Engineer: What surface does this antibody Fv cover on its target, the bacterial large ribosomal subunit protein bL21?

The target sequence is: MYAICNLKGHQVKVRPDETIKVQYRGDTKPGDIIVLDDILLLHNGKELKIGKPTVSAKVHAKVVEHGRDPKVIVFRKKKRTEYKKHKGHKQWFTLLHIEKIEAN

The starting Fv is: VH: EVQLVESGGDLVKPGGSLKLSCAASGFTFSDYAMSWVRQTPDKRLEWVATIRVHGGRTYYPDSVKGRFTISRDNAKNTLYLQMSSLKSEDSAMYYCARIEHLLGFAFDYWGQGTLVTVSA VL: DIVMTQSPSSLTVTAGEKVTMSCTSSQSLYDEQLEKNFLTWYQQKPGQPPKVLIYWASTRASGVPDRFTGSGSGTDFTLTISSVQAEDLAVYYCQNYVDDKLTFGGGTKLELK

Structure prediction before any mutation:
């Protein structure tokens, strides 16, 4: 069983008991339960339901924690014309544990 | 009510080892990143170790890296600090502290501390 | 490591006076994505562990009187107590949090005459 959720314009595939990394949800704390209800697609192992525009389903997710990817600075040792402005983009993220997918 | 209770502080000789414990209650321990923070006799605060929620990721300042190990047992609601190769500068009150993301990753609850004295 | 420098190291004032103390970071604590400064102020009263006073540089923690004001951004931060009360006798610490590491300032001790 899996679902495809729309999260602020990004499609994310989720399965029960899976931990996923999503865009930062700074108004949540570890242990909070959030409901994802913008479900585009649901597969129950045999049958595929495609949204028009959404499927009547809910995904219950537990906030595990928030974090940021490690900062990486890449230097080129060689003298250069190709020395570009480079700044690693570090993004804050939220880890969600998928508690269940509820089909209606 | 949130409670953090440290134990295991003792007098030890330089080069010795000691294991500290912190018993947590009043909250879902497994949901929180936890740290050890020490206060030296001159009242300076020094962060010592952090353990994250997922994956057991740990972080240390250079001053203790390789000598101290933070760990947790979520089934027992207990945080640990294994200290080895102890030095006189490790003498401090050791606090167990909870990290709260909504407060800018500040330590929102602290225990009362356990005293470690390293003396010849 | 980020060095946090607090000044002054101690203050002696009369109740009702305005108090200002500073905290300077060796690098910027401003996070562009969150639009927040990773700077926390703690109050530690005698015989007690530290307590969060201000987080995100300027947001008061629950139950903190409005006489406490945090300000500043980037590398320079200020804690102001507009009218010092007797219960404000404490040591005040600033702390940063960057990349899962953190350091504290050396503290500012507030004493009352």
């Amino acid at each position: 069983m899996y679902a495809i959720c729309n999260l602020k314009g990004h499609q994310v595939k989720v399965r029960p008991d899976e931990t996923i990394k999503v865009q930062y949800r700074g108004d949540t704390k570890p242990g909070d339960i959030i409901v994802l209800d913008d479900i585009l697609l649901l597969h129950n192992g045999k049958e595929l339901k495609i949204g028009k525009p959404t499927v009547s389903a809910k995904v219950h997710a537990k906030v595990v924690e928030h974090g940021r990817d490690p900062k990486v600075i890449v230097f080129r040792k060689k003298k250069r014309t190709e020395y570009k402005k480079h700044k690693g983009h570090k993004q804050w993220f939220t880890l969600l544990h998928i508690e269940k997918i509820e089909a209606n | 009510e949130v409670q953090l209770v440290e134990s295991g502080g003792d007098l030890v000789k330089p080069g010795g080892s000691l294991k500290l414990s912190c018993a947590a209650s009043g909250f879902t321990f497994s949901d929180y990143a936890m740290s050890w923070v020490r206060q030296t006799p001159d009242k300076r605060l020094e962060w010592v170790a952090t353990i994250r929620v997922h994956g057991g990721r740990t972080y240390y300042p250079d001053s203790v890296k390789g000598r101290f190990t933070i760990s947790r047992d979520n089934a027992k609601n207990t945080l640990y600090l294994q200290m080895s190769s102890l030095k006189s500068e490790d003498s401090a009150m050791y606090y167990c502290a909870r990290i709260e993301h909504l407060l800018g990753f500040a330590f929102d609850y602290w225990g009362q501390g356990t005293l470690v004295t390293v003396s010849a | 490591d980020i060095v946090m420098t607090q000044s002054p190291s101690s203050l002696t004032v009369t109740a009702g006076e305005k108090v200002t103390m500073s905290c300077t970071s060796s690098q910027s604590l401003y996070d562009e994505q969150l639009e927040k400064n990773f700077l926390t102020w703690y109050q530690q009263k005698p015989g007690q562990p530290p307590k969060v006073l201000i987080y995100w540089a300027s947001t008061r923690a629950s139950g903190v009187p409005d006489r406490f004001t945090g300000s500043g951004s980037g590398t320079d931060f200020t804690l102001t107590i507009s009218s010092v009360q007797a219960e404000d006798l404490a040591v005040y610490y600033c702390q940063n949090y960057v990349d899962d590491k953190l350091t504290f300032g050396g503290g500012t001790k507030l004493e009352l005459k």

Analyst: It covers a patch of strands and loops, with an exposed tryptophan, small hydrophobic spots and charges of both signs. Every structure and outcome here is computed, and none rests on measured binding. HC and LC mark the binder's heavy and light chains, and numbering is sequential along each chain.

At the start, CDR-H2 lies against target Thr19, Glu65 and Leu95. CDR-H3 reaches target Lys29 and His66, and CDR-L1 gathers around target Trp92.

Engineer: How does LC E32W + LC L34E compare with the start?

Analyst: In CDR-L1, LC Glu32 only grazes target Lys87, while LC Leu34 rests on target Tyr24 and Trp92. The mutant is predicted to bind more weakly. It has no reliable modelled placement, but a charge may be a poor substitute for leucine against two aromatic rings. The start remains the working design.

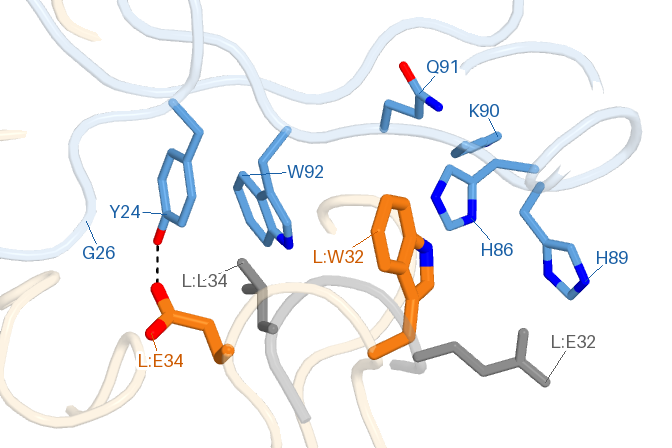
LC L34E + LC E32W is shown near target Tyr24 and Trp92, with old side chains gray, new ones orange and target residues blue. The close-ups each come from a single predicted structure, whose polar contacts are dashed; some don't hold up in repeat predictions, and the text doesn't count them.

Engineer: What about HC H101S + LC L34F?

Analyst: HC His101, in CDR-H3, touches target His66, and LC Leu34 lies on target Tyr24 and Trp92. Predicted binding is weaker, with no trustworthy pose. Serine may be too short or phenylalanine too bulky, and neither is kept.

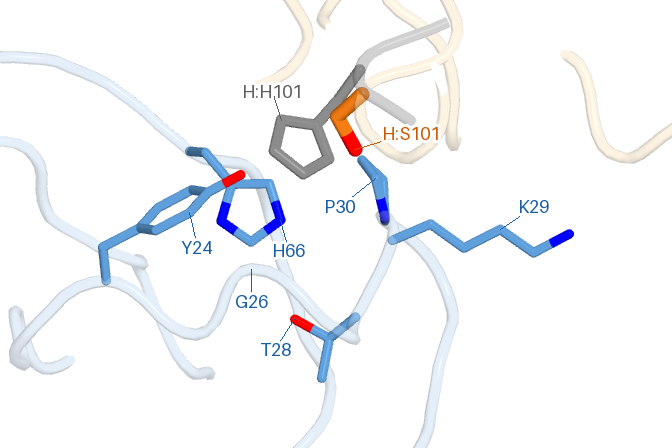
HC H101S is shown with target Tyr24, Lys29 and His66.

Engineer: And HC D31E + LC D31L?

Analyst: HC Asp31, in CDR-H1, touches target Pro30 and forms a salt bridge with Lys62. LC Asp31 pairs with target Arg68 and hydrogen-bonds to Trp92. This mutant is expected to be a weaker binder. Its geometry is uncertain, but a leucine side chain can make neither polar contact, a plausible cost.

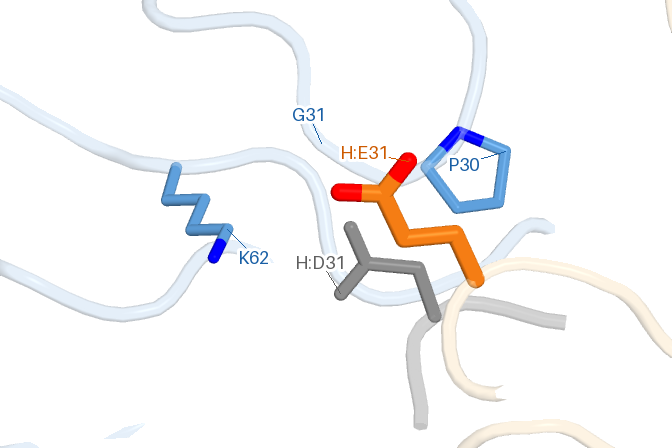
HC D31E appears beside target Pro30 and Lys62.

Engineer: What does HC V53I + HC L102E do?

Analyst: HC Val53, in CDR-H2, makes a backbone hydrogen bond to target Glu65, and HC Leu102 lies along target Asp27, Thr28 and Lys29. The mutant is predicted to bind more tightly and becomes the working design. HC Ile53 presses against target Pro30 and Glu65, and HC Glu102 against Lys29. The extra methyl probably fills space, and an acid suits a neighbouring lysine.

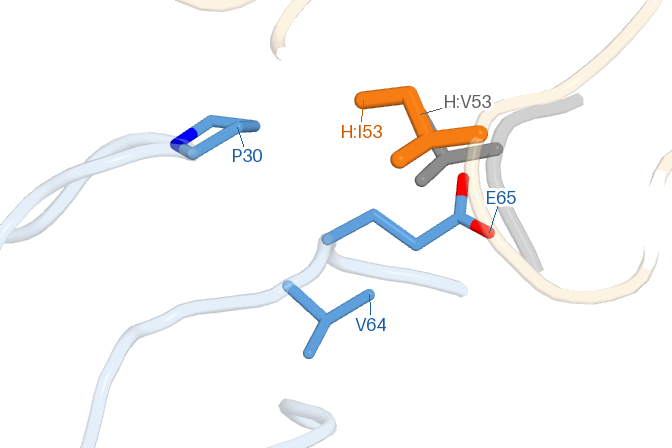
HC V53I is shown among target Pro30, Val64 and Glu65.

Engineer: From there, how does HC I53V + HC E102Y fare?

Analyst: HC Ile53 touches target Pro30 and Glu65, and HC Glu102 touches Lys29. The pair is predicted to be damaging. Tyrosine still meets target Lys29, but valine leaves Pro30 for Val64 and a backbone bond to Glu65. Losing the proline contact or the negative charge could be responsible.

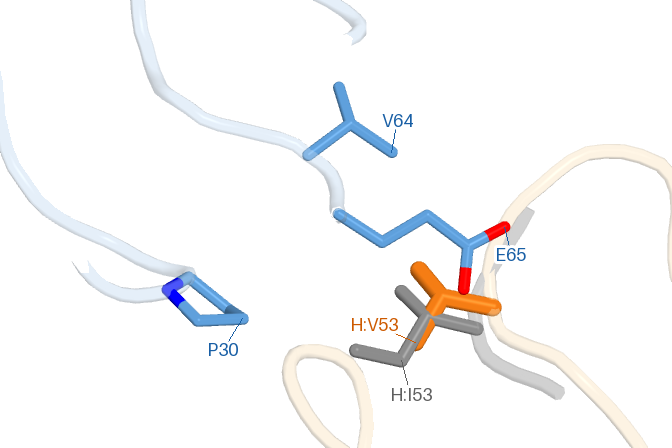
HC I53V is drawn with target Pro30, Val64 and Glu65.

Engineer: What about HC I53V + LC D31F?

Analyst: HC Ile53 sits on target Pro30 and Glu65, while LC Asp31 bonds to target Arg68 and Trp92. Predicted binding is much weaker, and no dependable pose emerges. Phenylalanine cannot pair with arginine, which suggests that this spot prefers a small acid, though the valine may share the blame.

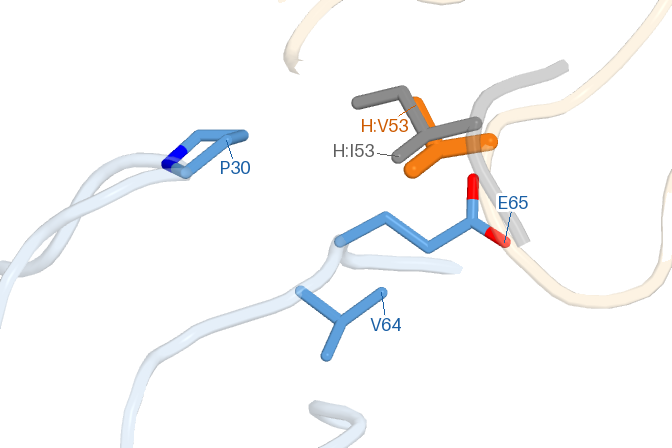
Target Pro30, Val64 and Glu65 surround HC I53V.

Engineer: And HC D31N + HC H54Y?

Analyst: HC Asp31 contacts target Pro30 and Lys62. HC His54 lies on target Thr19, Val64 and Leu95, with a backbone bond to Glu65. This mutant is expected to be a stronger binder, and both swaps carry forward. Asparagine keeps target Pro30 but gives up the salt bridge, tyrosine keeps the histidine's partners, and HC His101 gains a hydrogen bond to target Tyr24. The larger ring may cover that mostly hydrophobic patch better.

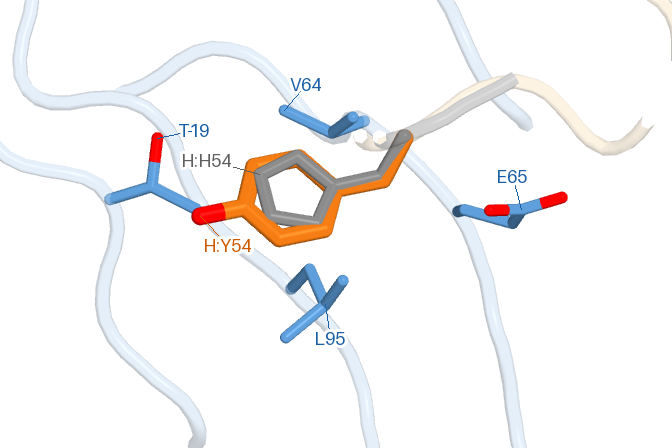
HC H54Y is shown against target Thr19, Val64 and Leu95.

Engineer: What happens with HC R52W + HC R57V?

Analyst: Both CDR-H2 arginines form salt bridges with target Glu65, and HC Arg52 also bonds to the backbone of target His66. The mutant is predicted to bind far more weakly. Tryptophan merely leans on target Glu65, and valine makes no lasting contact. Removing both positive charges beside this acid is the likely cause.

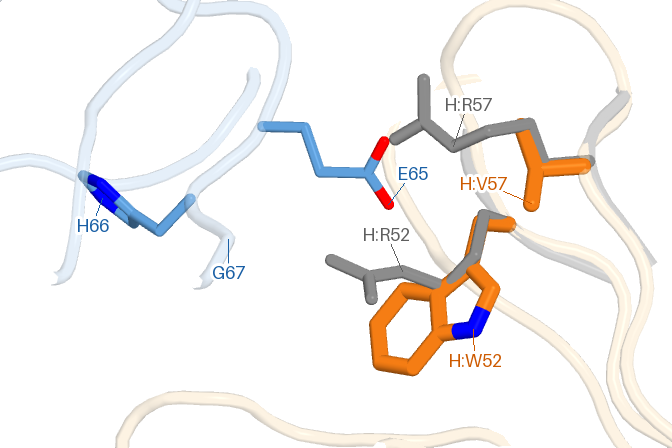
HC R52W + HC R57V appears near target Glu65 and His66.

Engineer: How about HC Y54D + LC L34F?

Analyst: HC Tyr54 covers target Thr19, Val64 and Leu95, and LC Leu34 meets target Tyr24 and Trp92. The combination is predicted to be very damaging, and the binder cannot be placed with confidence. Aspartate would bring a charge to a greasy patch beside acidic target Glu65, and phenylalanine may again fit poorly.

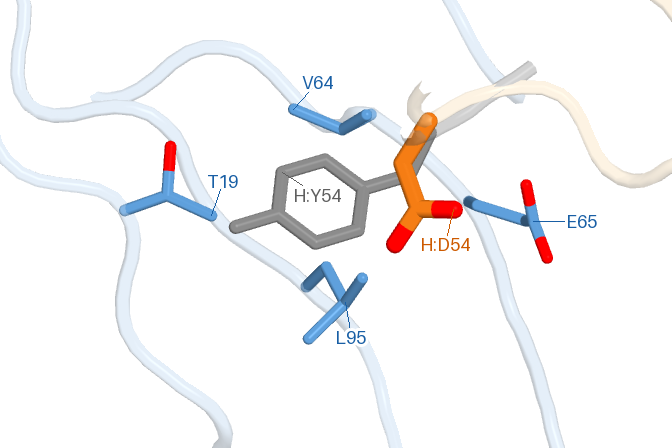
HC Y54D is drawn with target Thr19, Val64, Glu65 and Leu95.

Engineer: What of HC I53V + LC L34I?

Analyst: HC Ile53 contacts target Pro30 and Glu65, and LC Leu34 contacts target Tyr24 and Trp92. Predicted binding is weaker. LC Ile34 retains both aromatic partners, but valine loses target Pro30, and HC His101 loses its bond to target Tyr24. Either loss could matter.

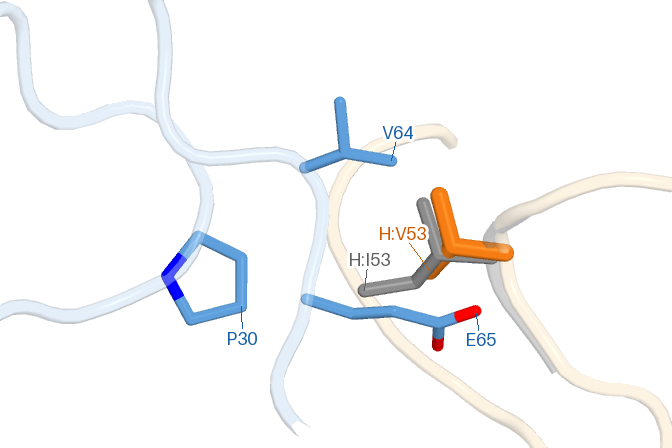
HC I53V is shown beside target Pro30, Val64 and Glu65.

Engineer: And HC R57S + LC D99F?

Analyst: HC Arg57 pairs with target Glu65, and LC Asp99, in CDR-L3, with target Lys90. The swaps are predicted to be tolerated, with binding about unchanged, so the working design stays. Both salt bridges go, while phenylalanine settles on target Arg68, Asp69 and Pro70. That new packing may offset the losses.

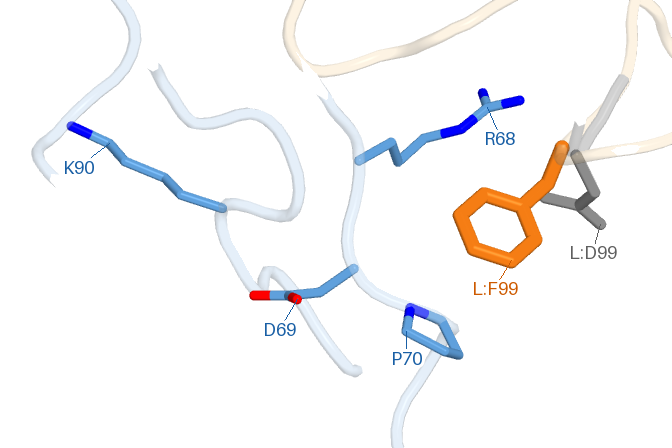
LC D99F appears with target Arg68, Asp69, Pro70 and Lys90.

Engineer: What does HC I53V + HC Y54H give?

Analyst: HC Ile53 touches target Pro30 and Glu65, and HC Tyr54 touches target Thr19, Val64 and Leu95. Restoring both starting residues is expected to give a weaker binder. The backbone bonds to target Glu65 survive, but contact with Pro30 and Val64 goes, suggesting that side-chain bulk matters here.

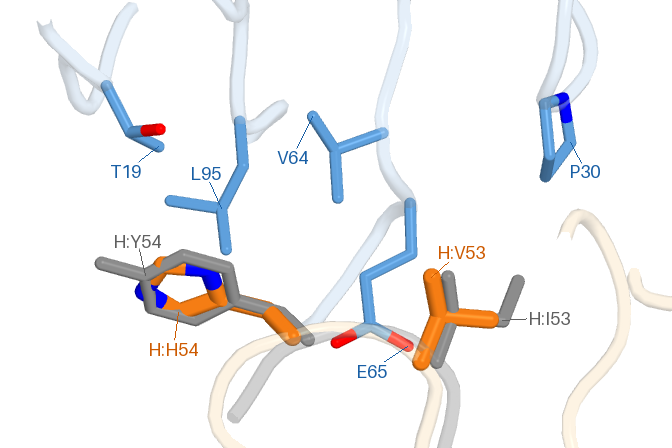
HC Y54H + HC I53V is shown near target Thr19, Pro30, Val64 and Leu95.

Engineer: How does HC R52K + LC D99Y fare?

Analyst: HC Arg52 bonds to target Glu65 and the His66 backbone, and LC Asp99 pairs with target Lys90. The mutant is predicted to bind more tightly and becomes the working design. Lysine keeps only packing against target Glu65. Tyrosine lies on target Arg68 and Pro70 and hydrogen-bonds to Gln91, while LC Gln33 gains contacts with target Lys90 and Gln91. The light-chain gains plausibly outweigh the lost bonds, although neither swap is isolated.

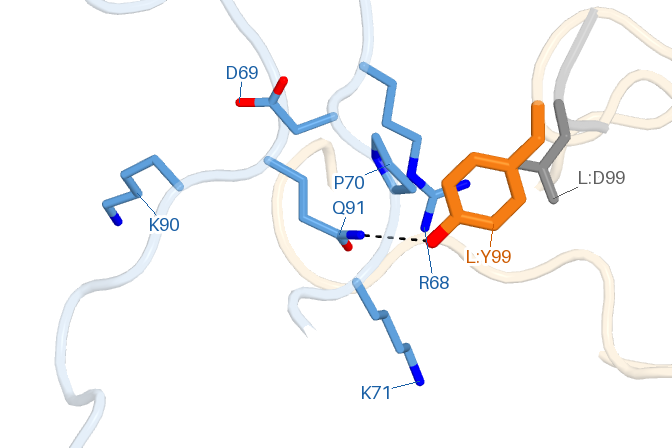
LC D99Y is drawn among target Arg68, Pro70, Lys90 and Gln91.

Engineer: What about HC Y54W + LC L34Y?

Analyst: HC Tyr54 rests on target Thr19, Val64 and Leu95, and LC Leu34 on target Tyr24 and Trp92. Predicted binding is much weaker. Both new rings keep those partners and LC Tyr34 adds a hydrogen bond to target Tyr24, though LC Asp31 loses its packing against Trp92. Crowding is possible, but the contacts do not explain so large a drop.

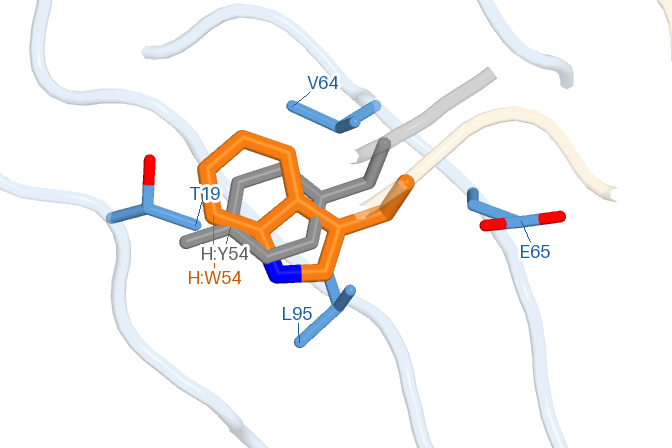
HC Y54W is shown against target Thr19, Val64 and Leu95.

Engineer: And HC I53R + LC D31W?

Analyst: HC Ile53 now nestles among target Pro30, Val64 and Glu65, and LC Asp31 bonds to target Arg68 and Trp92. The mutant is expected to be a far weaker binder, with no credible pose. Both replacements may be too large, and tryptophan cannot supply the salt bridge.

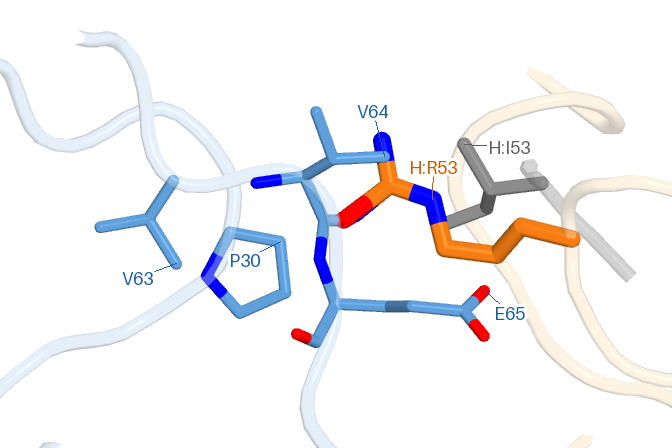
HC I53R appears beside target Pro30, Val64 and Glu65.

Engineer: What happens with LC Q33E + LC L102Y?

Analyst: LC Gln33 touches target Lys90 and Trp92 and bonds to the backbone of Gln91 and Trp92. LC Leu102, in CDR-L3, has no persistent target contact. The pair is predicted to be advantageous and is kept. Glutamate preserves the glutamine's contacts, and its charge may suit target Lys90. LC Tyr102 also lacks a steady contact, so any effect is probably indirect. Elsewhere, HC Asn31 gains a hydrogen bond to the target backbone at Pro30, as does HC His101 at Gly26 and Thr28.

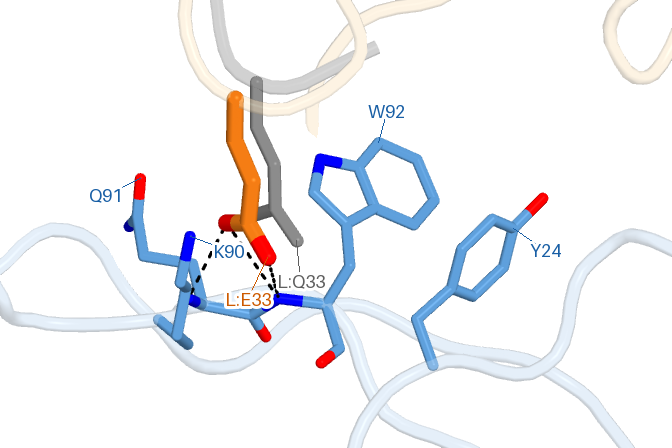
LC Q33E is shown with target Lys90, Gln91 and Trp92.

Engineer: How about HC Y54F + HC F105L?

Analyst: HC Tyr54 covers target Thr19, Val64 and Leu95, and HC Phe105, in CDR-H3, lies on target Trp92. This mutant is predicted to bind much more weakly. HC Phe54 shifts to target Val64 and His97, both it and HC Ile53 lose their backbone bonds to Glu65, and leucine no longer holds Trp92. The hydroxyl may help position CDR-H2, or the lost aromatic contact may unsettle the interface.

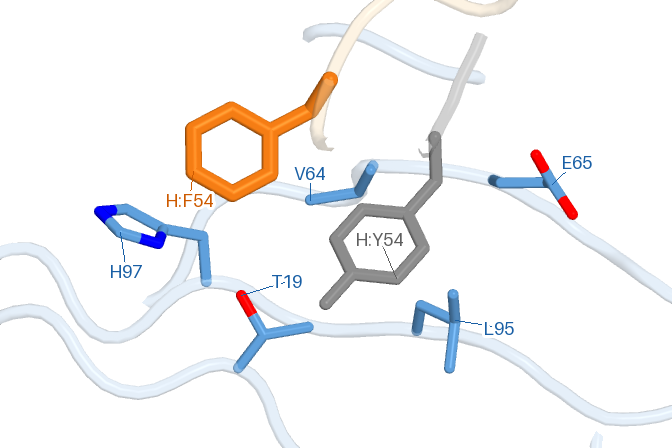
HC Y54F is drawn with target Thr19, Val64, Leu95 and His97.

Engineer: Which design is best overall?

Analyst: It carries HC D31N + R52K + V53I + H54Y + L102E and LC Q33E + D99Y + L102Y. It is predicted to bind far more tightly than the start, with a confidently modelled interface.

Its sequence is: VH: EVQLVESGGDLVKPGGSLKLSCAASGFTFSNYAMSWVRQTPDKRLEWVATIKIYGGRTYYPDSVKGRFTISRDNAKNTLYLQMSSLKSEDSAMYYCARIEHELGFAFDYWGQGTLVTVSA VL: DIVMTQSPSSLTVTAGEKVTMSCTSSQSLYDEELEKNFLTWYQQKPGQPPKVLIYWASTRASGVPDRFTGSGSGTDFTLTISSVQAEDLAVYYCQNYVYDKYTFGGGTKLELK

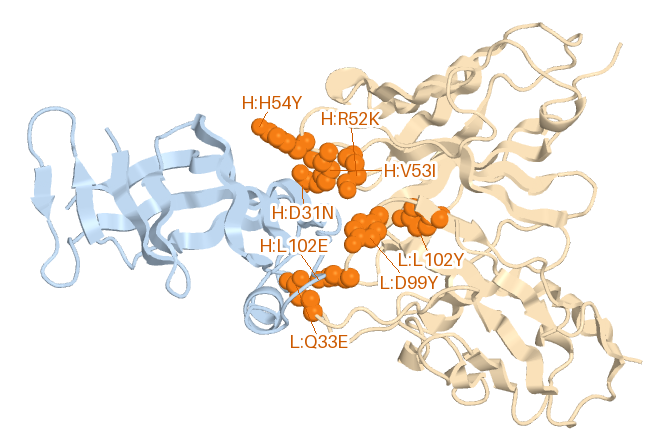
The whole final complex is shown with the target pale blue, the binder pale orange and side chains that differ from the start as orange spheres.

Engineer: What does this target want from a binder?

Analyst: The swaps all come in pairs, so individual preferences are inferences. Around target Trp92, the predictions favor hydrophobic cover from HC Phe105, LC Phe38 and LC Leu34. They favor acids facing the target's basic residues: LC Asp31 at Arg68, LC Glu33 at Lys90 and HC Glu102 at Lys29.

In CDR-H2, they favor HC Ile53 against target Pro30 and HC Tyr54 over target Thr19, Val64 and Leu95, both with backbone bonds to Glu65 and with a positive side chain nearby. LC Tyr99 offers a ring to target Arg68 and Pro70 and a hydrogen bond to Gln91. Polar HC Asn31 and HC His101 hold the target backbone between Gly26 and Pro30.

The predictions disfavor mutants that replace LC Asp31 with a hydrophobic residue, remove both positive charges beside target Glu65, shorten HC Ile53, or exchange HC Tyr54 or LC Leu34, even for close chemical relatives.